The target is a DUF1797 family protein from Planococcaceae, or possibly one domain of it: MQVDHIKAFLETMCEYNTTRINQVFTSEEGHSLSIRCLPDTRTFEITDSQTQEIRYNDSVEETAEYVIAFLASHNFSSNS

The starting binder is a nanobody (VHH): EVQLVESGGGLVQPGGSLRLSCAASGRTSSILLVAWFRQAPGQEREFVAGISWGLGFTLYADSVRGRFTNSRDNSKNTLYLQMNSLRAEDTAVYYCAAAVLVREYRGGPAYAFAYWGQGTLVTVSS

Computed backbone of the complex, before any changes:
Amino acid sequence: MQVDHIKAFLETMCEYNTTRINQVFTSEEGHSLSIRCLPDTRTFEITDSQTQEIRYNDSVEETAEYVIAFLASHNFSSNS
Amino acid sequence: EVQLVESGGGLVQPGGSLRLSCAASGRTSSILLVAWFRQAPGQEREFVAGISWGLGFTLYADSVRGRFTNSRDNSKNTLYLQMNSLRAEDTAVYYCAAAVLVREYRGGPAYAFAYWGQGTLVTVSS
Repeated sequence: MQVDHIKAFLETMCEYNTTRINQVFTSEEGHSLSIRCLPDTRTFEITDSQTQEIRYNDSVEETAEYVIAFLASHNFSSNS
Repeated sequence: EVQLVESGGGLVQPGGSLRLSCAASGRTSSILLVAWFRQAPGQEREFVAGISWGLGFTLYADSVRGRFTNSRDNSKNTLYLQMNSLRAEDTAVYYCAAAVLVREYRGGPAYAFAYWGQGTLVTVSS
């Protein structure tokens, strides 16, 4: 699992957020994690679709670790 | 070193479609993310769409979500941007750019879009 890929992904969301970028990670079970960078900030808004819980985190590293844990616990591979 | 070459730009009517290509060569294993940017005359360059290299996760600016689809050929170092339902405001020069780790003198890794293509012009006009 390449943490640098996730961090670059998240950095791009904040660095170029004038066009408002959102991403949804969806597991094979249908559980999803929605992420955006709040406009004019470097704070990630993270929404869990199953619990409807919303988290805020201004650390790229902590957010990347959270995404990686989500992907690992919710099997994202199909036939690879 | 990474080289990027865009193609597929042209003139299209509103509501039409175009597909842009970005062919990557060189040290492509170093790429973390490839993204499309666009710049209209007198405007700042803006993010359009991106794809994480190798992982396949995609990002879209709100203004293009649902109309543009970013994809990568599984066996090639080529990205595609399928642009549907084009509007006059989509007129711009489109660039692809590759983000890589850029190690400064010391400290942790930094990420930068260090490699850019020459651009391909998309004109949406009746």

Residues are numbered sequentially along each chain, not by an antibody scheme. The site covers a target helix running through Asp4, His5, Ala8, Phe9 and Thr12, the stretch from Tyr16 to Arg20, a strand beginning at Ile21, and nearby Leu71. At the start, the binder's CDR1 and CDR3 lie against the helix, CDR2 brings a cluster of hydrophobic side chains, and the framework meets target Tyr16, Thr19 and Arg20. All structures here are models, so every effect on binding is a prediction, not a measurement.

For the first design, L55A/L59G, the interface with the target is predicted to bind far better. Both changes shrink CDR2 leucines. Leu55 lies against target His5 and Ile6, whereas Ala55 makes no consistent contact. Leu59 rests on target Phe9, Thr12, Met13 and Ile21, whereas Gly59 only grazes Phe9, Asn22 and Gln23. Some other contacts with the helix also go, but binder Thr58 and Tyr60 gain backbone hydrogen bonds to the backbone of target Val24 and Asn22. Removing bulk plausibly lets the two chains pair like strands in a sheet, though the changes' separate contributions are unknown. This design becomes the running best.

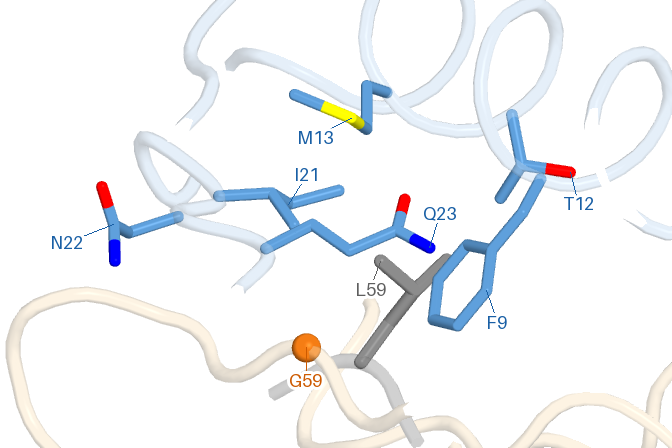
L59G near target Phe9, Ile21, Asn22 and Gln23, with the old side chain in gray, the new one in orange and target residues in blue. The close-ups each come from a single predicted structure, whose polar contacts are dashed; the discussion ignores those that don't recur across predictions.

Y111Q in the binder is expected to lower affinity for the target sharply. In CDR3, Tyr111 hydrogen-bonds to target Asp4 and lies across Asp4, Lys7, Ala8 and Glu11. With glutamine there, the complex cannot be modeled reliably. Glutamine can form hydrogen bonds too, but it lacks the broad, flat ring that probably suits this face of the helix. Tyr111 stays.

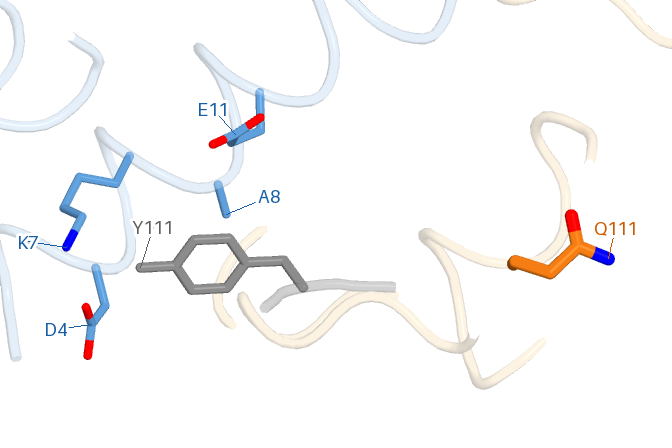
Y111Q, overlaid on the earlier design's pose, with target Asp4, Lys7, Ala8 and Glu11.

G59Y probably impairs binding severely. Where Gly59 hardly meets the target, tyrosine presses against Phe9, Ile21 and Gln23, and new contacts appear elsewhere. However, the backbone pairing of binder Thr58 with target Val24 is lost, replaced by a hydrogen bond to Gln23. The ring seems to disturb the alignment of the strands, a cost that its added contacts do not repay. Gly59 is kept.

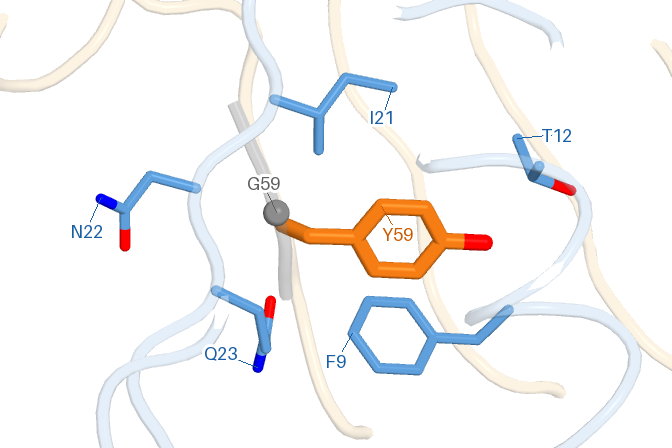
G59Y among target Phe9, Thr12, Ile21, Asn22 and Gln23.

When introduced into this binder, W53E is predicted to impair binding to the target. This CDR2 position hydrogen-bonds to target His5 through its backbone, with either side chain. The differences lie elsewhere: binder Phe57 leaves target Leu71 for Ile6, Phe9 and Gln23, while binder Leu33 and Arg65 lose contact with Ala8 and Asn22, respectively. Tryptophan may help hold the loop in shape, and it is retained.

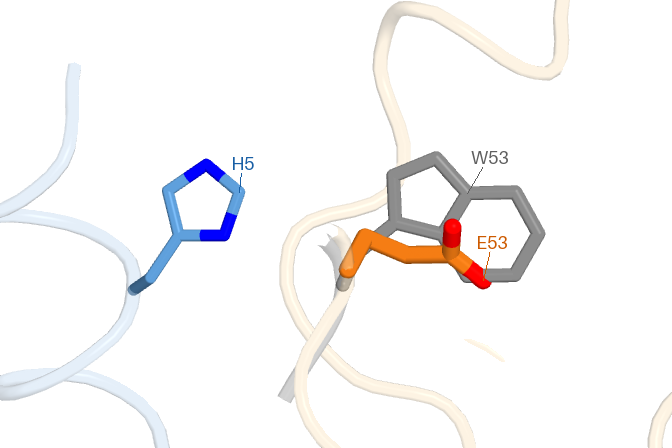
W53E beside target His5.

For the T58H variant, the modeled interface binds worse. Histidine preserves the backbone pairing of this CDR2 position with target Val24, so the contacts do not explain the decline. One possibility is that threonine, which branches close to the backbone, better favors an extended strand. The running best keeps Thr58.

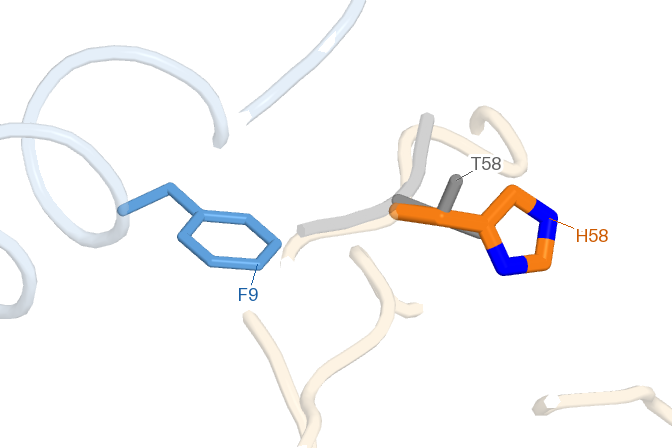
T58H with target Phe9.

I31Y is expected to leave affinity for the target about where it is. Isoleucine and tyrosine alike only brush target His5 from this CDR1 position. The larger ring apparently finds nothing more to engage at the rim of the site, and the change is not carried forward.

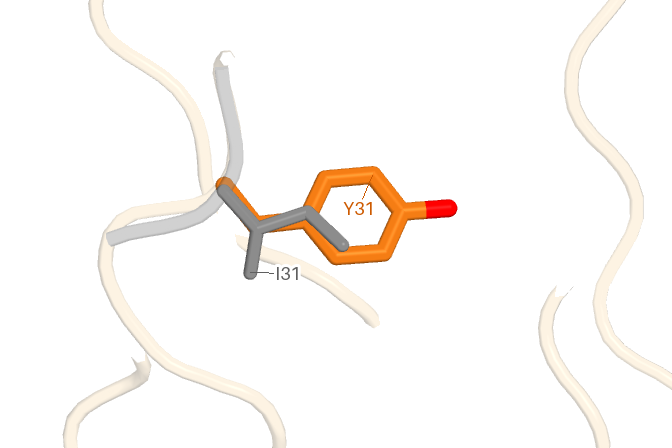
I31Y, with no target residue near enough to be drawn.

Y111M probably weakens binding greatly. In place of tyrosine's hydrogen bond to target Asp4 and its contacts along the helix, the model offers no dependable arrangement of the complex. Methionine is hydrophobic but narrow and flexible. Taken with the glutamine result, this suggests that neither polarity nor hydrophobicity alone replaces a ring here. Tyr111 stays.

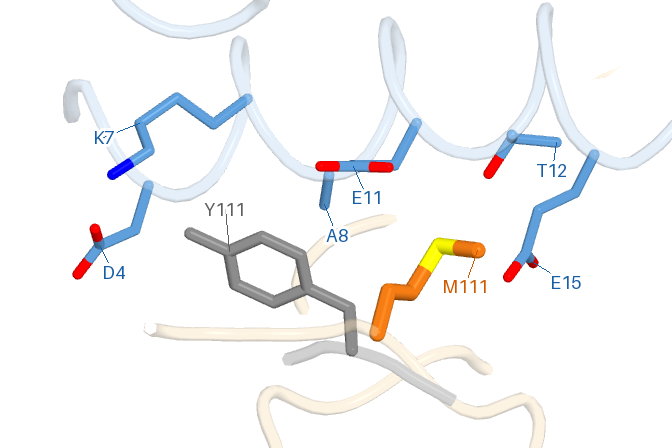
Y111M with target Asp4, Lys7, Ala8, Glu11, Thr12 and Glu15.

When introduced together, L32M/S52D are predicted to improve binding to the target. In CDR1, Met32 covers the same target residues as leucine: Asp4, His5 and Ala8. In CDR2, Ser52 only skims target Phe9, whereas Asp52 sits against His5. A carboxylate is a reasonable neighbor for histidine, which can carry positive charge, although no salt bridge is seen. This design alone cannot divide the credit, and both changes enter the running best.

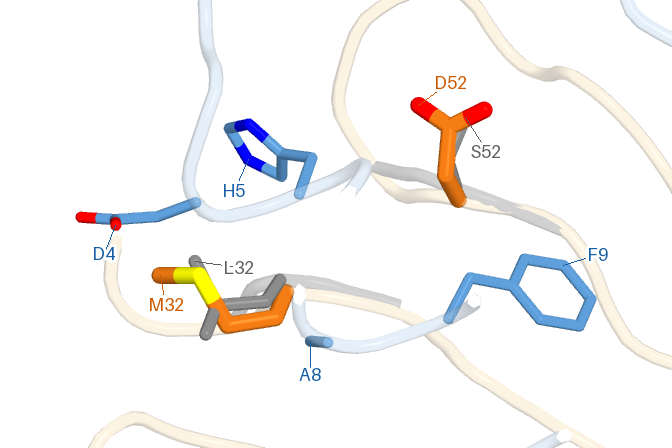
L32M/S52D near target Asp4, His5, Ala8 and Phe9.

For the F57M/Y111F variant, the interface is computed to bind far worse. Phe57 in CDR2 bridges target Phe25 and Leu71, while methionine reaches only Phe25. Phe111 remains against target Asp4, Lys7 and Ala8 but gives up the hydrogen bond to Asp4 and the contact with Glu11. Binder Asp62 gains contact with target Arg20, evidently too little to compensate. Either change could be responsible on this evidence, and neither is kept.

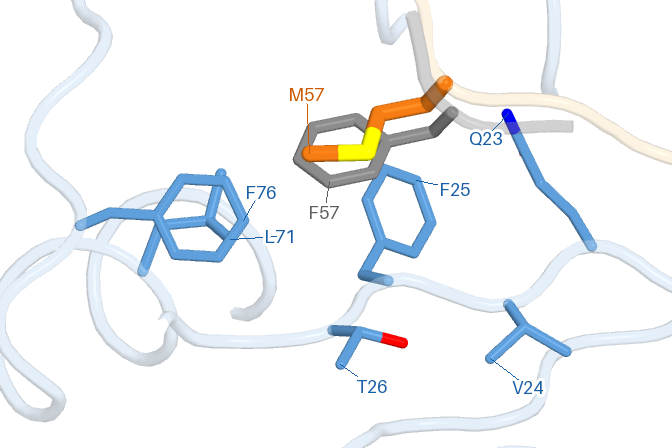
F57M with target Gln23, Phe25, Thr26, Leu71 and Phe76.

L33Q/E104R is expected to lower affinity substantially. Leu33 in CDR1 nestles against target Ala8 and Phe9. Glutamine still touches Phe9 and adds hydrogen bonds to Thr12 and the Ala8 backbone, while binder Met32 and Asp52 gain hydrogen bonds to His5. Binder Phe47, however, loses target Phe9. Position 104 in CDR3 has no lasting contact with either side chain. Burying an amide in a hydrophobic spot may be costly, but the charge reversal could also matter. Both changes are dropped.

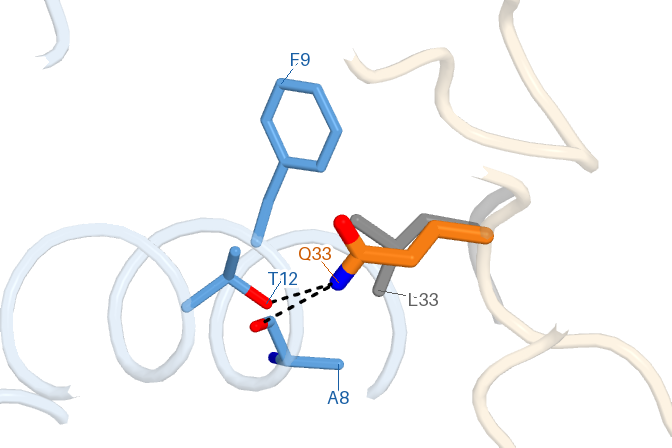
L33Q with target Ala8, Phe9 and Thr12.

L33M/G59V probably impairs binding heavily. Leu33 and Gly59 both border target Phe9, and Gly59 also lies close to Ile21, Asn22 and Gln23. The variant yields no trustworthy model of the complex. Valine may crowd the strand pairing, as tyrosine appears to, but Met33 could contribute as well. The running best is unchanged.

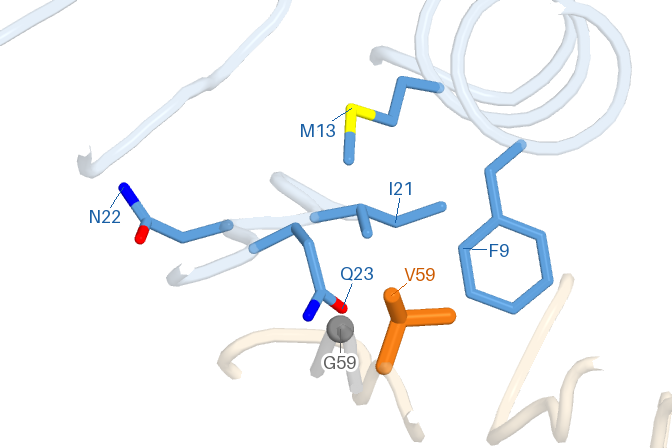
G59V with target Phe9, Met13, Ile21, Asn22 and Gln23.

When introduced into this binder, D52F/F57L is predicted to impair binding severely. It replaces the small acid beside target His5 with a bulky ring and removes the ring spanning target Phe25 and Leu71. The binder can no longer be placed with confidence, so crowding at position 52 and a poorer fit at 57 are only candidate explanations. Neither change is adopted.

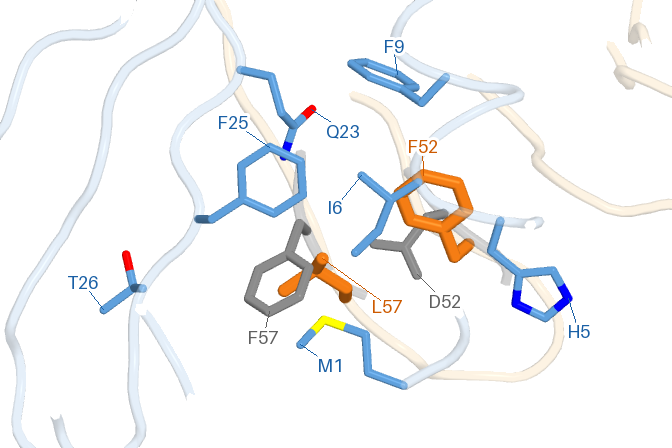
D52F/F57L with target His5, Ile6, Phe9, Gln23, Phe25 and Thr26.

For Y111F on its own, the modeled interface binds no differently. Phenylalanine loses the hydrogen bond to target Asp4 and the contact with Glu11, yet its ring still covers Asp4, Lys7 and Ala8. The ring therefore seems to matter much more than the hydroxyl. This also points to F57M as the likely cause of the earlier F57M/Y111F decline. With nothing gained, Tyr111 remains.

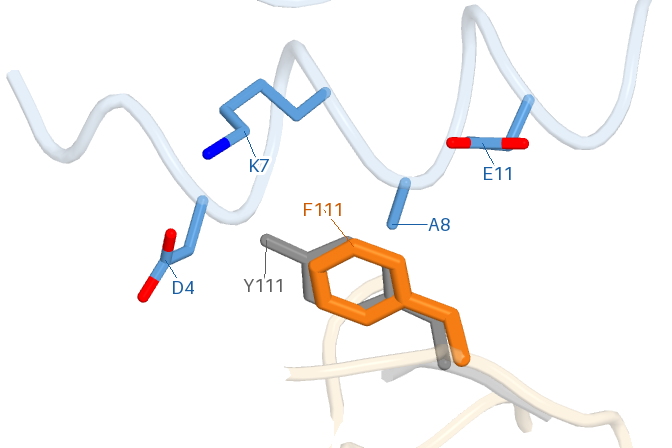
Y111F with target Asp4, Lys7, Ala8 and Glu11.

A110Y is expected to leave affinity intact. Although this CDR3 position adjoins Tyr111, neither alanine nor tyrosine keeps any contact with the target. An aromatic ring presumably helps only where it has a surface to meet. Ala110 stays.

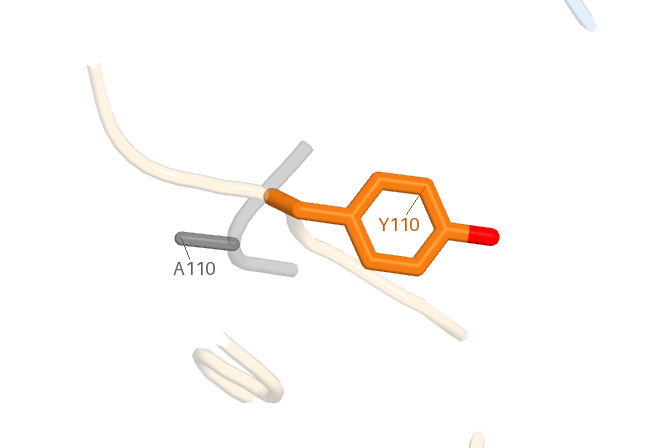
A110Y, with no target residue close enough to appear.

L33F/F57I probably weakens binding drastically. The pair puts a larger side chain against target Ala8 and Phe9 and a shorter, branched one against Phe25 and Leu71, and no credible complex emerges. Every design altering Leu33 or Phe57 so far has fared much worse, which suggests closely fitted positions, though each has carried a second change. Both original residues are retained.

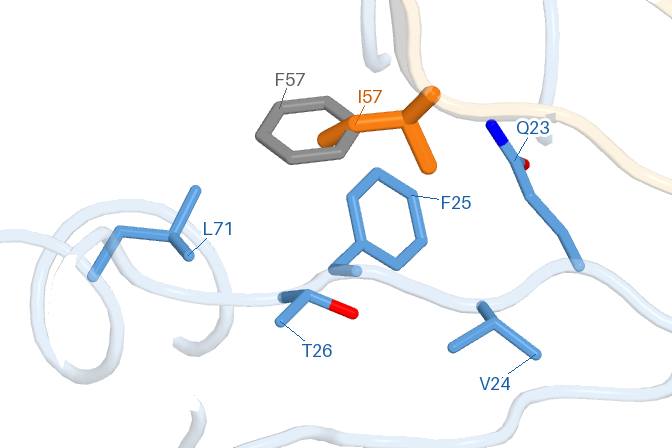
F57I, superimposed on the earlier design's pose, with target Gln23, Val24, Phe25, Thr26 and Leu71.

When introduced into CDR2, G50A/G54A is predicted to reduce binding greatly. The glycines only graze target Phe9 and His5, respectively, and the alanines make fuller contact with those same residues. Meanwhile, binder Phe47 loses its hold on Phe9. The methyl group at position 50 may push that ring aside, or the loop may need glycine's backbone freedom, but the two changes are not separated. Both are discarded.

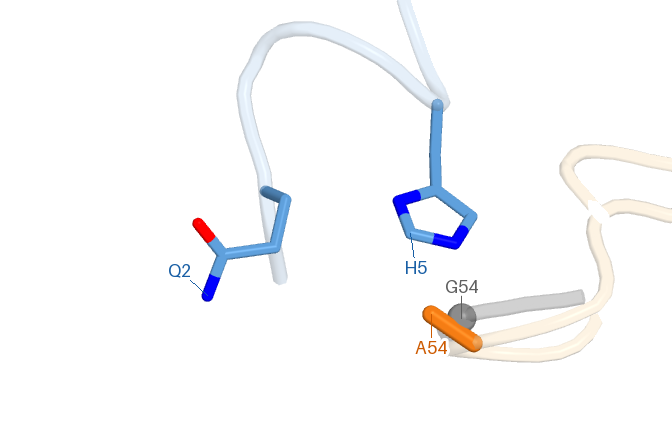
G54A with target Gln2 and His5.

For the A99N variant, the interface is predicted to bind better. Ala99 in CDR3 has no regular contact with the target, while the longer asparagine just reaches Ala8 and Thr12. It may fill a small gap or steady the loop, though such light contacts do not fully explain the gain. Asn99 joins the running best.

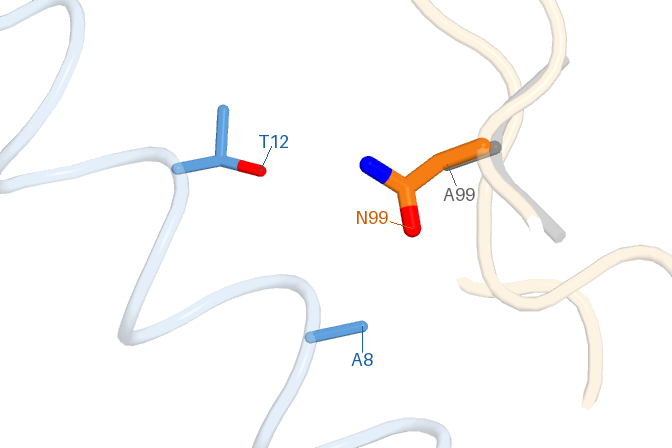
A99N beside target Ala8 and Thr12.

G54N/Y111F is expected to leave affinity essentially unchanged. Asn54 makes firmer contact with target His5 than glycine does, and Phe111 keeps the ring against Asp4, Lys7 and Ala8 without the hydrogen bond. Position 54 thus seems able to accept a side chain. That casts suspicion on G50A in the earlier pair, although asparagine also adopts glycine-like backbone shapes more readily than alanine does. Neither change is carried forward.

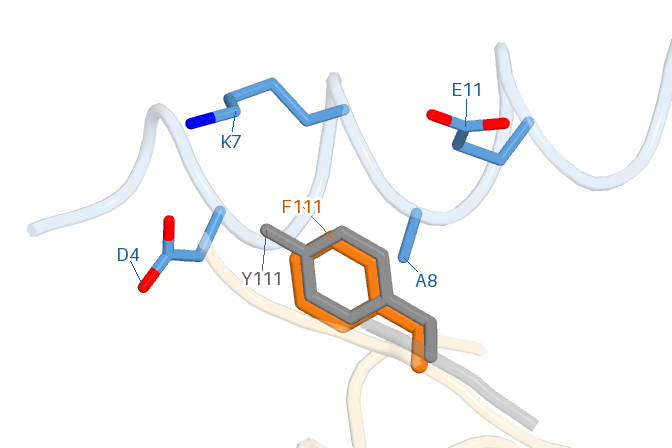
Y111F alongside target Asp4, Lys7, Ala8 and Glu11.

M32L probably makes no difference to binding. The restored leucine touches target Asp4, His5 and Ala8 just as methionine does, so either medium-sized hydrophobic side chain appears to serve. By inference, S52D supplies most of the earlier L32M/S52D gain, although this comparison is made with Asn99 present. Met32 stays.

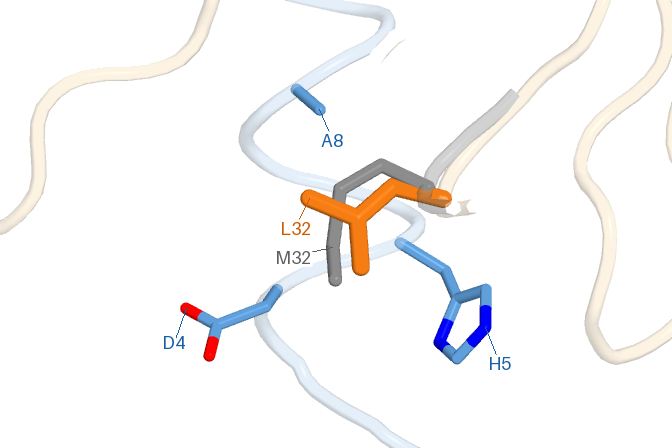
M32L with target Asp4, His5 and Ala8.

The best design overall carries L32M/S52D/L55A/L59G/A99N. Its interface is modeled with confidence, and it is predicted to bind far better than the starting nanobody.

Its sequence is: EVQLVESGGGLVQPGGSLRLSCAASGRTSSIMLVAWFRQAPGQEREFVAGIDWGAGFTGYADSVRGRFTNSRDNSKNTLYLQMNSLRAEDTAVYYCAANVLVREYRGGPAYAFAYWGQGTLVTVSS

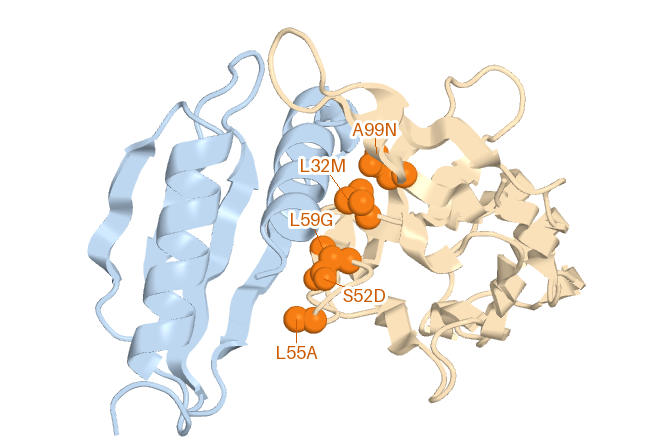
The final complex, with the target in pale blue, the binder in pale orange and the side chains that differ from the start as orange spheres.

Against this target, the predictions favor a binder that pairs with the strand while covering the adjacent helix. Binder Thr58 and Tyr60 bond through their backbones to target Val24 and Asn22, and glycine between them appears to leave the necessary room, in designs that also carry Ala55. Next to this pairing, binder Phe57 supplies an aromatic ring for target Phe25, Thr26 and Leu71.

Along the helix, the models favor an aromatic residue at binder position 111, either tyrosine or phenylalanine, over target Asp4, Lys7 and Ala8. They also favor leucine or methionine at 32, leucine at 33 against target Ala8 and Phe9, aspartate at 52 beside His5, and asparagine at 99 near Ala8 and Thr12. Other binder contacts are never varied, so their preferences remain untested: Phe37, Phe47 and Phe113 surround target Tyr16, and Asp62 forms backbone bonds with Thr19 and Arg20 and a salt bridge with Arg20.

The predictions argue against bulk at binder position 59, loss of the ring at 111 and probably at 57, glutamate at 53 and histidine at 58. Changes to Leu33 or Gly50 also look risky, though they are tested only in pairs. Larger side chains at 31 and 110 offer no predicted benefit, and extra contacts are a poor guide when they come with a disturbed strand pairing or looser packing around target Phe9.